The target is a DUF4258 domain-containing protein from a Candidatus Woesearchaeota archaeon. The site spans helices, strands and loops rich in lysine and arginine, and the binder is an antibody Fv.

Target sequence: MMGGIYTTRPIKEIGSKAFRRLLKGREIAVSSHALDHIERKERKIFKEEELIRIAGKDNPRKCHLQENGRYSAYYRKPGGYTKIVIELENDNAVIVSFMNVIELPKIR

Starting antibody: VH: QVQLLQGGAGLLKPSETLSLTCAVYGGLSSPHGWSWIRQPPGKGLEWIGEIMDEGTTIYNPSLESRISISVDTSKNQVFLRVRFVTAADTAVYFCSGEYESPSSDDDTEIWGQGTMVTVSS VL: DIVMTQSPLSLPVTPGEPASISCRSSQSILSYSIPEFLVWYLQKPGQAPHLLIYLASSRFSGVPGRFSGSGSGTDFTLKISRVEVEDVGVYYCMQEDSTLDTFGQGTKLEIK

Here is the predicted structure of the unmutated complex.
């Protein structure tokens, strides 16, 4: 583990077409940890299905590689963006976290 | 099947504005995004820019001050404008679109037939 | 900006023989734990380009198995194990791991 507190720091912007190709053919899953803050089971299932649909079908407005080797992708929604963080594992793409944000990150 | 058909003026004078259209035919939904690419006679491909289905544009920095790309989603059309053209803008101009195939999981990338644009010297 | 340099620019081949085309980027495509974002296109005479390879080595659906891509970092290769007459045209590499797409100059494959 390198970098400590900076392991989520964005280091390279990835185009949306390239990102969709990267996910193509992979099974998309949501880690149970990403959903831990949701208490009701029905809402967990709904959110899980929503996140899988977004990551599998939508264009991210912005996507970049983090220092820790994960990807963060920002999907437009009313009032801002849904940020989804994805880790690639062999034939899978695992959504490890998500959050609502108001602004896109600035990356040179 | 799905086709991208291109239209627009093919002969221009210096300083005029190039206007090209690219329309989707074949009954599918709008593509995820469109790209414009050009190819001067006898030369290689140059990426001009792209526009996403929600309107976000990205332009080649060397052309950015002179170009605009827009989309009319209700008509499944994308447009390219290049202002202040010179002879250096003479090229075949291609549009391309990226689709989800309804009959397979594979990406589908479809290109238009190309439009020859000549700018007189 | 990233510059993509192809070699050779002209490649005469005899049908049935192998062909190899190189592509070098001026900047390393980041590849630790991530695939290389390098694509290959073929533009047959009189046609628009079409996709052959993405992510440096993944063959697009419908592309014959005689086409293969490899490489990482700055150096990438497209190989055709046995050239067929229908393979003539100009081959382009393109880098797409940023918000800008950059083409190589092209390699014209011709039958001797």
């Amino acid at each position: 583990m390198m970098g400590g507190i900076y392991t989520t720091r964005p280091i390279k912007e990835i185009g949306s077409k390239a990102f969709r190709r990267l996910l193509k053919g992979r099974e998309i899953a949501v880690s149970s940890h990403a959903l831990d803050h949701i208490e009701r089971k029905e809402r967990k299932i709904f959110k899980e299905e929503e996140l899988i649909r977004i990551a599998g079908k939508d264009n991210p407005r912005k996507c970049h590689l983090q220092e820790n080797g994960r990807y963060s992708a920002y999907y437009r929604k009313p009032g801002g963006y849904t940020k989804i963080v994805i880790e690639l594992e062999n034939d899978n793409a695992v959504i490890v976290s998500f959050m609502n944000v108001i602004e896109l990150p600035k990356i040179r | 099947q799905v086709q991208l058909l291109q239209g627009g003026a093919g002969l221009l004078k210096p300083s005029e504005t190039l206007s090209l259209t690219c329309a989707v035919y074949g009954g599918l939904s709008s593509p995820h995004g469109w790209s414009w690419i050009r190819q001067p006679p006898g030369k290689g491909l140059e990426w001009i820019g792209e526009i996403m289905d929600e309107g976000t544009t990205i332009y080649n920095p060397s052309l950015e001050s002179r170009i605009s790309i827009s989309v009319d989603t209700s008509k499944n059309q994308v447009f390219l404008r290049v202002r202040f053209v010179t002879a250096a803008d003479t090229a075949v101009y291609f549009c391309s679109g990226e689709y989800e195939s309804p009959s397979s999981d594979d990406d589908t990338e479809i290109w238009g037939q190309g439009t020859m644009v000549t700018v007189s010297s | 900006d990233i510059v993509m340099t192809q070699s050779p620019l002209s490649l005469p081949v005899t049908p049935g023989e192998p062909a190899s085309i190189s592509c070098r980027s001026s900047q390393s495509i980041l590849s630790y734990s991530i695939p290389e974002f390098l694509v290959w296109y073929l533009q047959k005479p009189g046609q628009a380009p079409h996709l052959l390879i993405y992510l440096a080595s993944s063959r697009f659906s419908g592309v014959p198995g005689r086409f293969s891509g490899s490489g990482s970092g700055t150096d990438f290769t497209l190989k055709i194990s046995r050239v067929e007459v229908e393979d003539v045209g100009v081959y382009y590499c393109m880098q797409e791991d940023s918000t800008l797409d950059t083409f190589g100059q092209g390699t014209k494959l011709e039958i001797k």

All structures and binding outcomes here are computational estimates, and none has been measured. Numbering runs sequentially along each chain. Antibody residues are labelled heavy-chain or light-chain, and unlabelled ones are the target's.

The first variant combines light-chain Pro35Tyr, Phe37Leu and Ser98Ile. The proline rests on Leu22, the phenylalanine covers Ile14, Ala18 and Leu22, and the serine grazes Glu13 and Gly15. The predicted consequence is a large loss of binding, with no reliable pose. Reshaping the contact with this hydrophobic patch may spoil the fit.

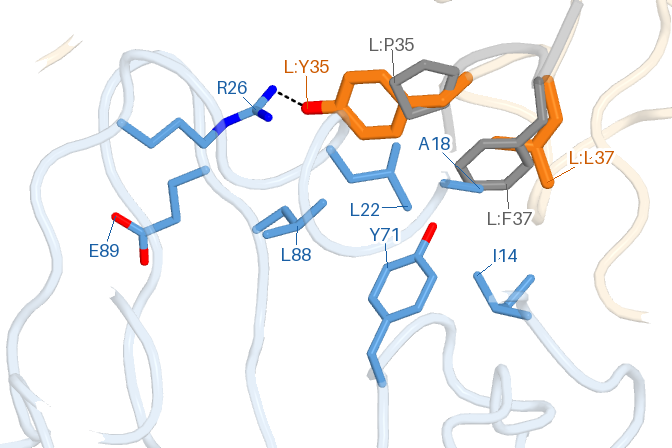
Light-chain Pro35Tyr and Phe37Leu near Ile14, Ala18 and Leu22, with old side chains gray, new ones orange and target residues blue. Only one of the repeated predictions is pictured each time, with dashes for its possible hydrogen bonds; a bond that most other predictions lack is treated as absent in the text.

Back on the starting design, take heavy-chain Ser35Leu with light-chain Phe37Ile and Tyr54His. The serine brushes Lys17, the phenylalanine covers that same patch, and the tyrosine lies against Arg21. These swaps are predicted to weaken binding sharply, and the complex cannot be modelled with confidence. Both variants so far remove the light-chain Phe37 ring, suggesting it matters, though neither isolates it.

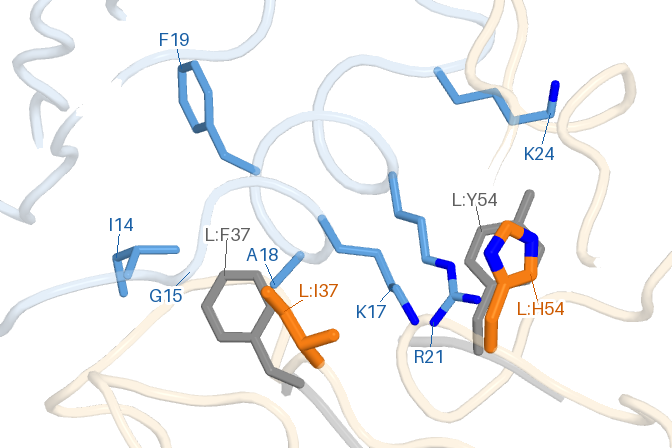
Light-chain Phe37Ile and Tyr54His, overlaid on the earlier pose, near Ile14, Ala18 and Arg21.

Next come heavy-chain Asp53Asn and Asp106Gln with light-chain Thr99Lys. The aspartates skim Asn59 and Lys24 respectively, and the threonine sits against Glu13. Predicted affinity stays about level, so the starting design stays. The asparagine hydrogen-bonds to Asn59, the glutamine and lysine make only glancing contact, and light-chain Leu30 leaves Lys12. Small gains and losses may cancel.

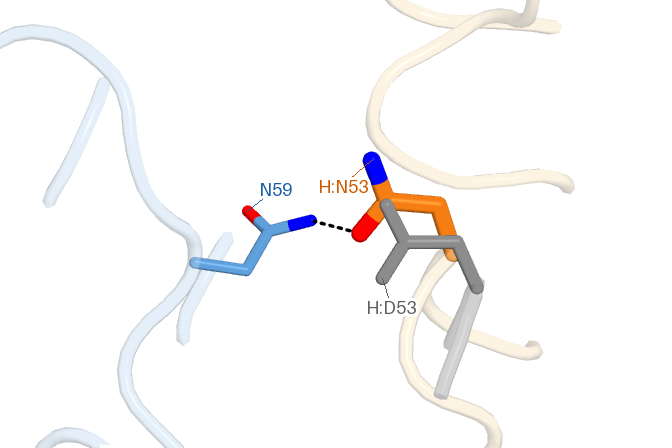
Heavy-chain Asp53Asn beside Asn59.

Another variant has heavy-chain Asp53Ala, Asp105Asn and Asp106Glu. The first and last aspartates are marginal contacts, while the middle one hydrogen-bonds to Lys24 through its backbone. By the model's reckoning, this is a weaker binder than the starting design. No dependable pose emerges to explain why, although it does shed negative charge facing a basic surface.

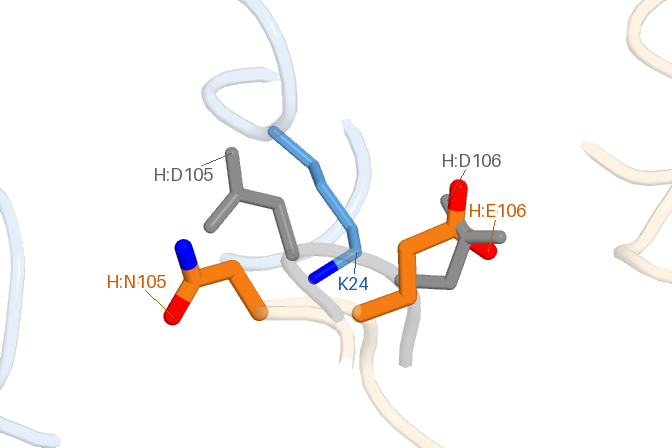
Heavy-chain Asp105Asn and Asp106Glu beside Lys24.

Now consider heavy-chain His32Met, Glu54Tyr and Glu98Phe. The histidine contacts Arg20 and makes a backbone hydrogen bond to Asn59. The first glutamate grazes Arg61, and the second lies on Lys17 and salt-bridges Arg20. This variant is predicted to grip more firmly and becomes the best design so far.

The methionine keeps the old contacts and adds packing on Asn59. The tyrosine covers Asn59, Pro60 and Arg61 and hydrogen-bonds to the Pro60 backbone, while the phenylalanine rests on Lys17 and Arg20. Lysine and arginine have long hydrocarbon stems, and burying them plausibly outweighs the lost salt bridges, including one from heavy-chain Asp107 to Lys24.

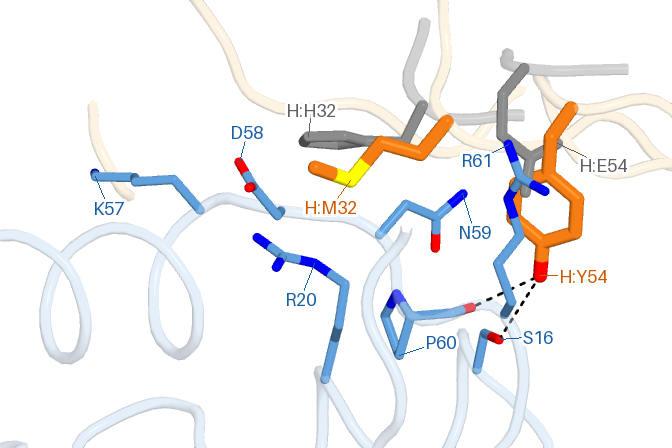
Heavy-chain His32Met and Glu54Tyr near Arg20, Asn59, Pro60 and Arg61.

On that background come heavy-chain Met32Asp and light-chain Ile34Trp and Tyr54Trp. The methionine sits on Arg20 and Asn59, the isoleucine just reaches Tyr71, and the tyrosine lies on Arg21 and Lys24. Modelling suggests a large drop in affinity and gives no trustworthy pose. The tryptophans may be too bulky, or the aspartate a poor substitute for nonpolar packing.

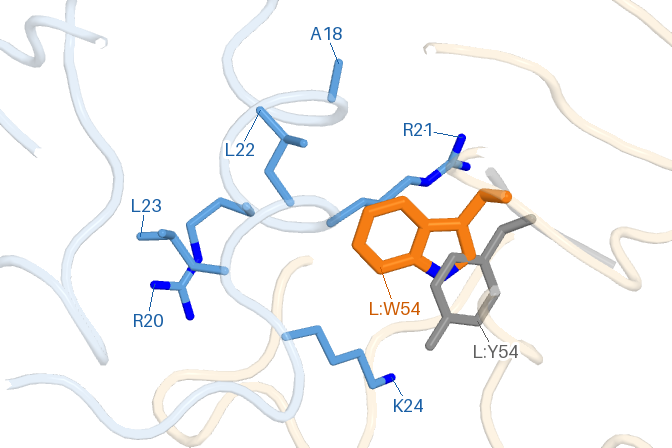
Light-chain Tyr54Trp near Arg21 and Lys24.

The next variant joins heavy-chain Tyr54Gln to light-chain Tyr32Ile and Pro35Ser. The heavy-chain tyrosine spans Asn59 to Arg61, the light-chain one covers Ile11 and Leu65, and the proline meets Leu22. The computed result is a heavy loss, with the binding mode uncertain. Each swap removes a ring, so lost packing or a looser light-chain loop could be responsible.

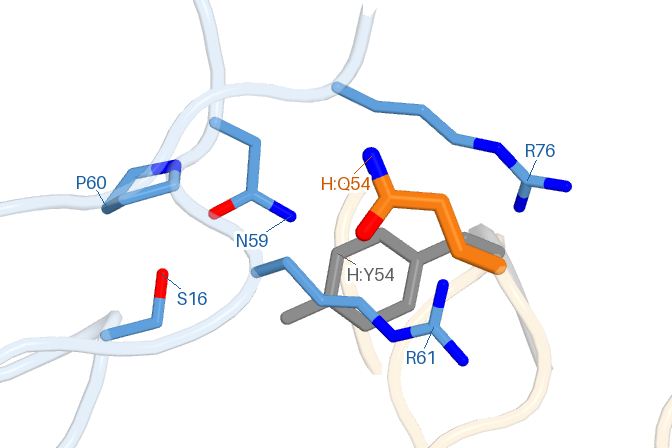
Heavy-chain Tyr54Gln near Asn59, Pro60 and Arg61.

Then there are heavy-chain Tyr54Val and Glu100Gln with light-chain Val39Ile. The tyrosine again starts on Asn59 to Arg61, the glutamate salt-bridges Lys57, and the valine brushes Arg21. These have little effect on predicted binding and are not kept. The new valine holds Arg61 by packing and a backbone hydrogen bond, the glutamine loses the salt bridge, and the isoleucine settles on Arg21. The heavy-chain Tyr54 ring thus looks replaceable, pointing some suspicion at the previous variant's light-chain swaps.

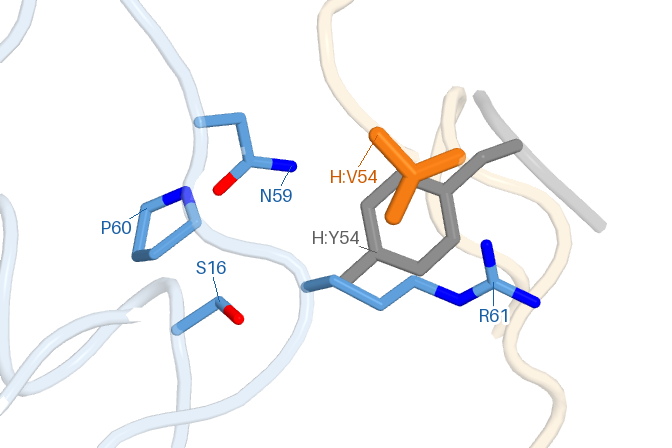
Heavy-chain Tyr54Val near Asn59, Pro60 and Arg61.

Next are heavy-chain Pro31Lys and light-chain Ser31Tyr and Ile34Leu. Neither the proline nor the serine has a lasting target contact, and the isoleucine only skims Tyr71. Predicted affinity rises sharply, making this the best design so far.

The lysine lies against Asp58 and makes backbone hydrogen bonds with Arg20 and Lys57. Unlike proline, it has a backbone NH to donate. The tyrosine covers Ile11, Lys12 and Leu65 and hydrogen-bonds to the Ile11 backbone, and the leucine nestles among Lys12, Ile14, Leu65 and Tyr71. Putting idle positions to work probably explains the gain, though their shares are unknown.

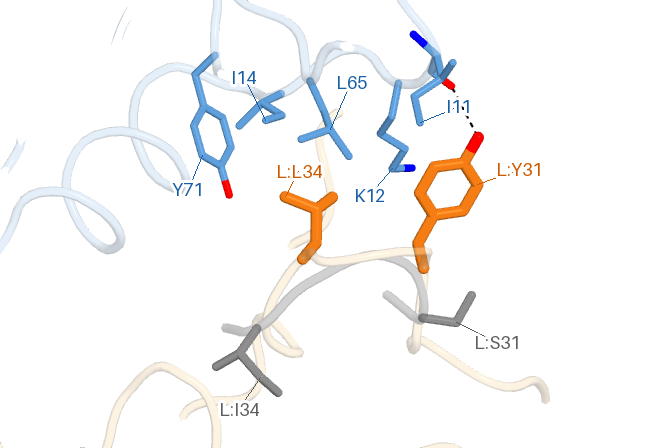
Light-chain Ile34Leu and Ser31Tyr among Ile11, Lys12, Ile14, Leu65 and Tyr71.

From there, take heavy-chain Gly33Ile, Met52Ile and Asp107Leu. The glycine grazes Asn59, the methionine rests on Ser16 and Asn59, and the aspartate now has no stable partner. The model rates this a stronger binder, and it becomes the best design so far.

Heavy-chain Ile33 fills in against Ser16, Lys17 and Asn59, heavy-chain Ile52 meets Arg61, and the leucine lies across Arg20, Arg21 and Lys24. Heavy-chain Lys31 now salt-bridges Asp58, though it also nears the like-charged Arg53. Nonpolar cover for basic side chains again seems to pay.

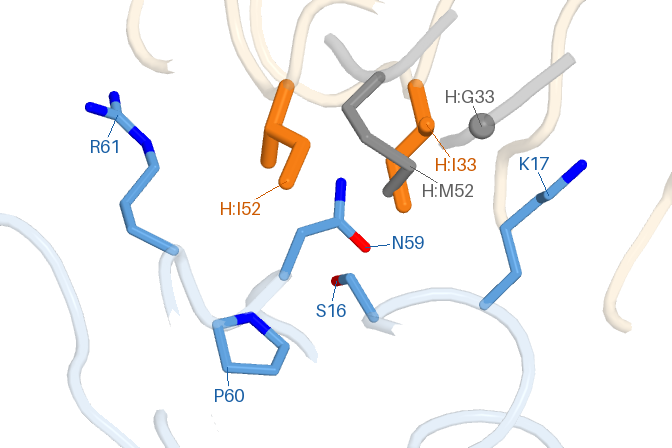
Heavy-chain Met52Ile and Gly33Ile near Ser16, Lys17, Asn59 and Arg61.

The following variant carries heavy-chain Asp105Gly with light-chain Tyr31Glu and Leu34Val. The aspartate's backbone bonds to Lys24, the tyrosine rests on Lys12, and the leucine contacts Lys12, Leu65 and Tyr71. It is expected to grip about as firmly and is not kept. Glycine preserves the hydrogen bond, which needs no side chain. The glutamate finds no partner and the valine keeps only Leu65, so the lost light-chain contacts appear dispensable here.

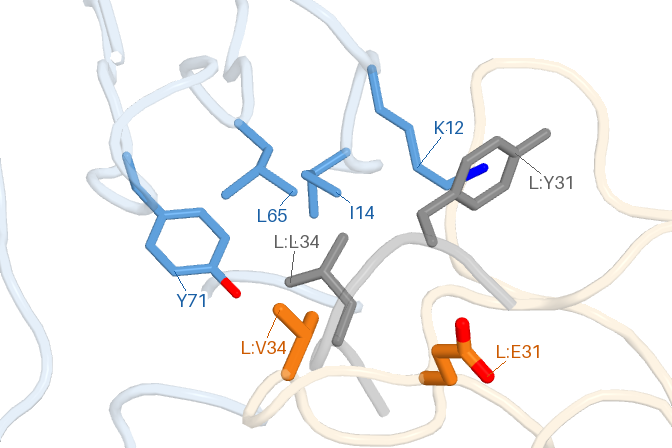
Light-chain Leu34Val and Tyr31Glu near Lys12, Leu65 and Tyr71.

Now take heavy-chain Ser35Tyr and Phe98Tyr with light-chain Tyr31Leu. The serine brushes Lys17, the phenylalanine spans Lys17, Arg20 and Arg21, and the tyrosine sits on Lys12. Modelling suggests a steep fall in affinity. Heavy-chain Tyr35 presses on Lys17, heavy-chain Tyr98 keeps the ring's contacts, and the leucine meets Ile11. Meanwhile heavy-chain Leu107 leaves Arg21 and heavy-chain Glu100 loses its salt bridge to Lys24. Crowding around Lys17 is possible, but the contacts hardly explain so large a drop.

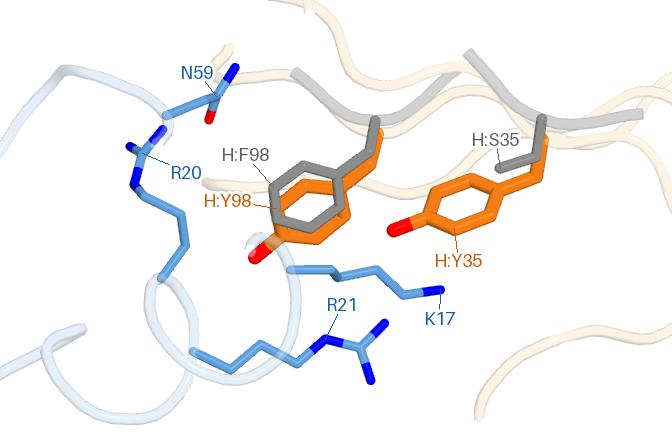
Heavy-chain Phe98Tyr and Ser35Tyr near Lys17, Arg20 and Arg21.

Another variant combines light-chain Leu34Glu, Tyr54Gln and Glu96Tyr. The leucine sits among Lys12, Leu65 and Tyr71, the tyrosine lies on Arg21, and the glutamate contacts Lys17 and Ala18 and salt-bridges Arg21. The predicted consequence is a major loss. The new glutamate only skims Leu22 and Tyr71, and light-chain Phe37 leaves Ile14. The glutamine and tyrosine both pack against and hydrogen-bond to Arg21, but that salt bridge is gone. Its loss, plus a charge at a hydrophobic patch, may account for the result.

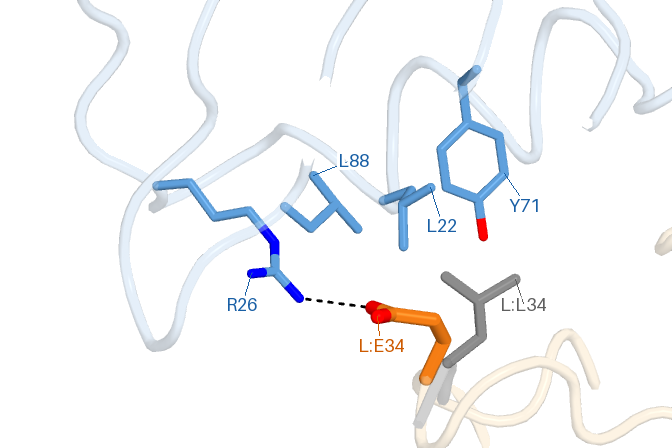
Light-chain Leu34Glu near Leu22 and Tyr71, with the old binder overlaid on the new pose.

Next come light-chain Tyr31Trp, Leu34Lys and Glu96Arg. The tyrosine rests on Lys12, the leucine on Lys12, Leu65 and Tyr71, and the glutamate pairs with Arg21. These are predicted to weaken binding greatly, leaving no credible pose. Repulsion is a likely cause, since the new positive charges would face Lys12, Lys17 and Arg21.

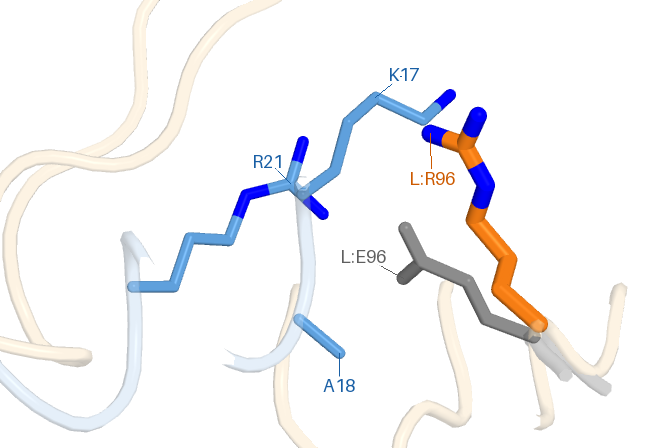
Light-chain Glu96Arg, overlaid on the earlier pose, near Lys17, Ala18 and Arg21.

Consider heavy-chain Ile52Phe, Asp53Tyr and Phe98Met. The isoleucine contacts Arg61, the aspartate hydrogen-bonds to Asn59, and the phenylalanine spans Lys17, Arg20 and Arg21. Computed affinity goes far down. The new phenylalanine sits on Ser16 and Asn59, the tyrosine has no lasting contact, and the methionine misses Arg20. Lys17 also trades its salt bridge with heavy-chain Glu109 for one with heavy-chain Glu50. Losing the Asn59 bond and the cover on Arg20 may both contribute.

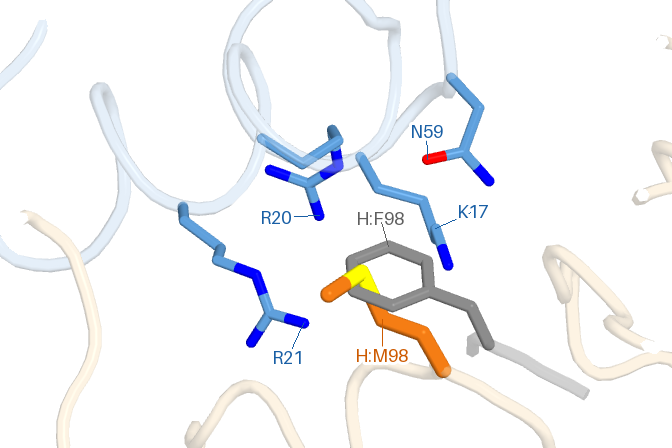
Heavy-chain Phe98Met near Lys17, Arg20 and Arg21.

The best design overall carries heavy-chain Pro31Lys, His32Met, Gly33Ile, Met52Ile, Glu54Tyr, Glu98Phe and Asp107Leu, with light-chain Ser31Tyr and Ile34Leu. It is predicted to bind far better than the start, with a confidently modelled interface.

Final antibody: VH: QVQLLQGGAGLLKPSETLSLTCAVYGGLSSKMIWSWIRQPPGKGLEWIGEIIDYGTTIYNPSLESRISISVDTSKNQVFLRVRFVTAADTAVYFCSGFYESPSSDDLTEIWGQGTMVTVSS VL: DIVMTQSPLSLPVTPGEPASISCRSSQSILYYSLPEFLVWYLQKPGQAPHLLIYLASSRFSGVPGRFSGSGSGTDFTLKISRVEVEDVGVYYCMQEDSTLDTFGQGTKLEIK

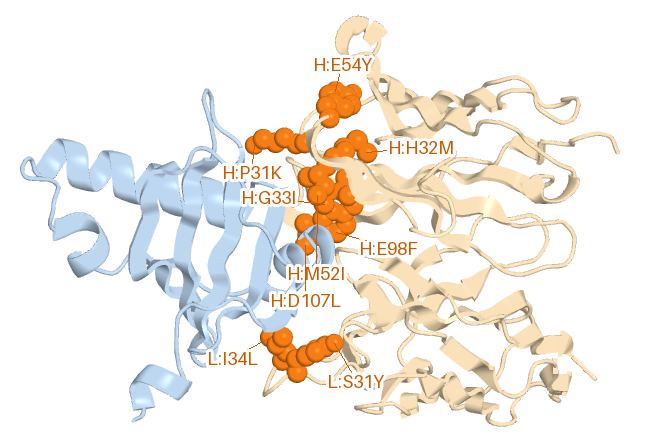
The final complex, with the target pale blue, the antibody pale orange and side chains that differ from the start as orange spheres.

For this target, the predictions favor covering the stems of Lys17, Arg20, Arg21 and Lys24 with nonpolar side chains while pairing their charged tips with acids. Heavy-chain Ile33, Phe98 and Leu107 and light-chain Tyr54 supply the cover, and heavy-chain Glu100 and Glu109 and light-chain Glu96 supply the charge. Along the loop from Asp58 to Asn59, they favor polar partners such as heavy-chain Lys31 and Asp53. On the patch formed by Ile14, Ala18, Leu22, Leu65 and Tyr71, they favor keeping light-chain Pro35 and Phe37, with a modest aliphatic residue at light-chain position 34.

The swaps to be wary of put a charge or tryptophan at light-chain position 34, bulk at heavy-chain position 35, or anything else in place of light-chain Glu96 or Tyr54. Since every swap was tested alongside others, these preferences remain inferences from grouped predictions.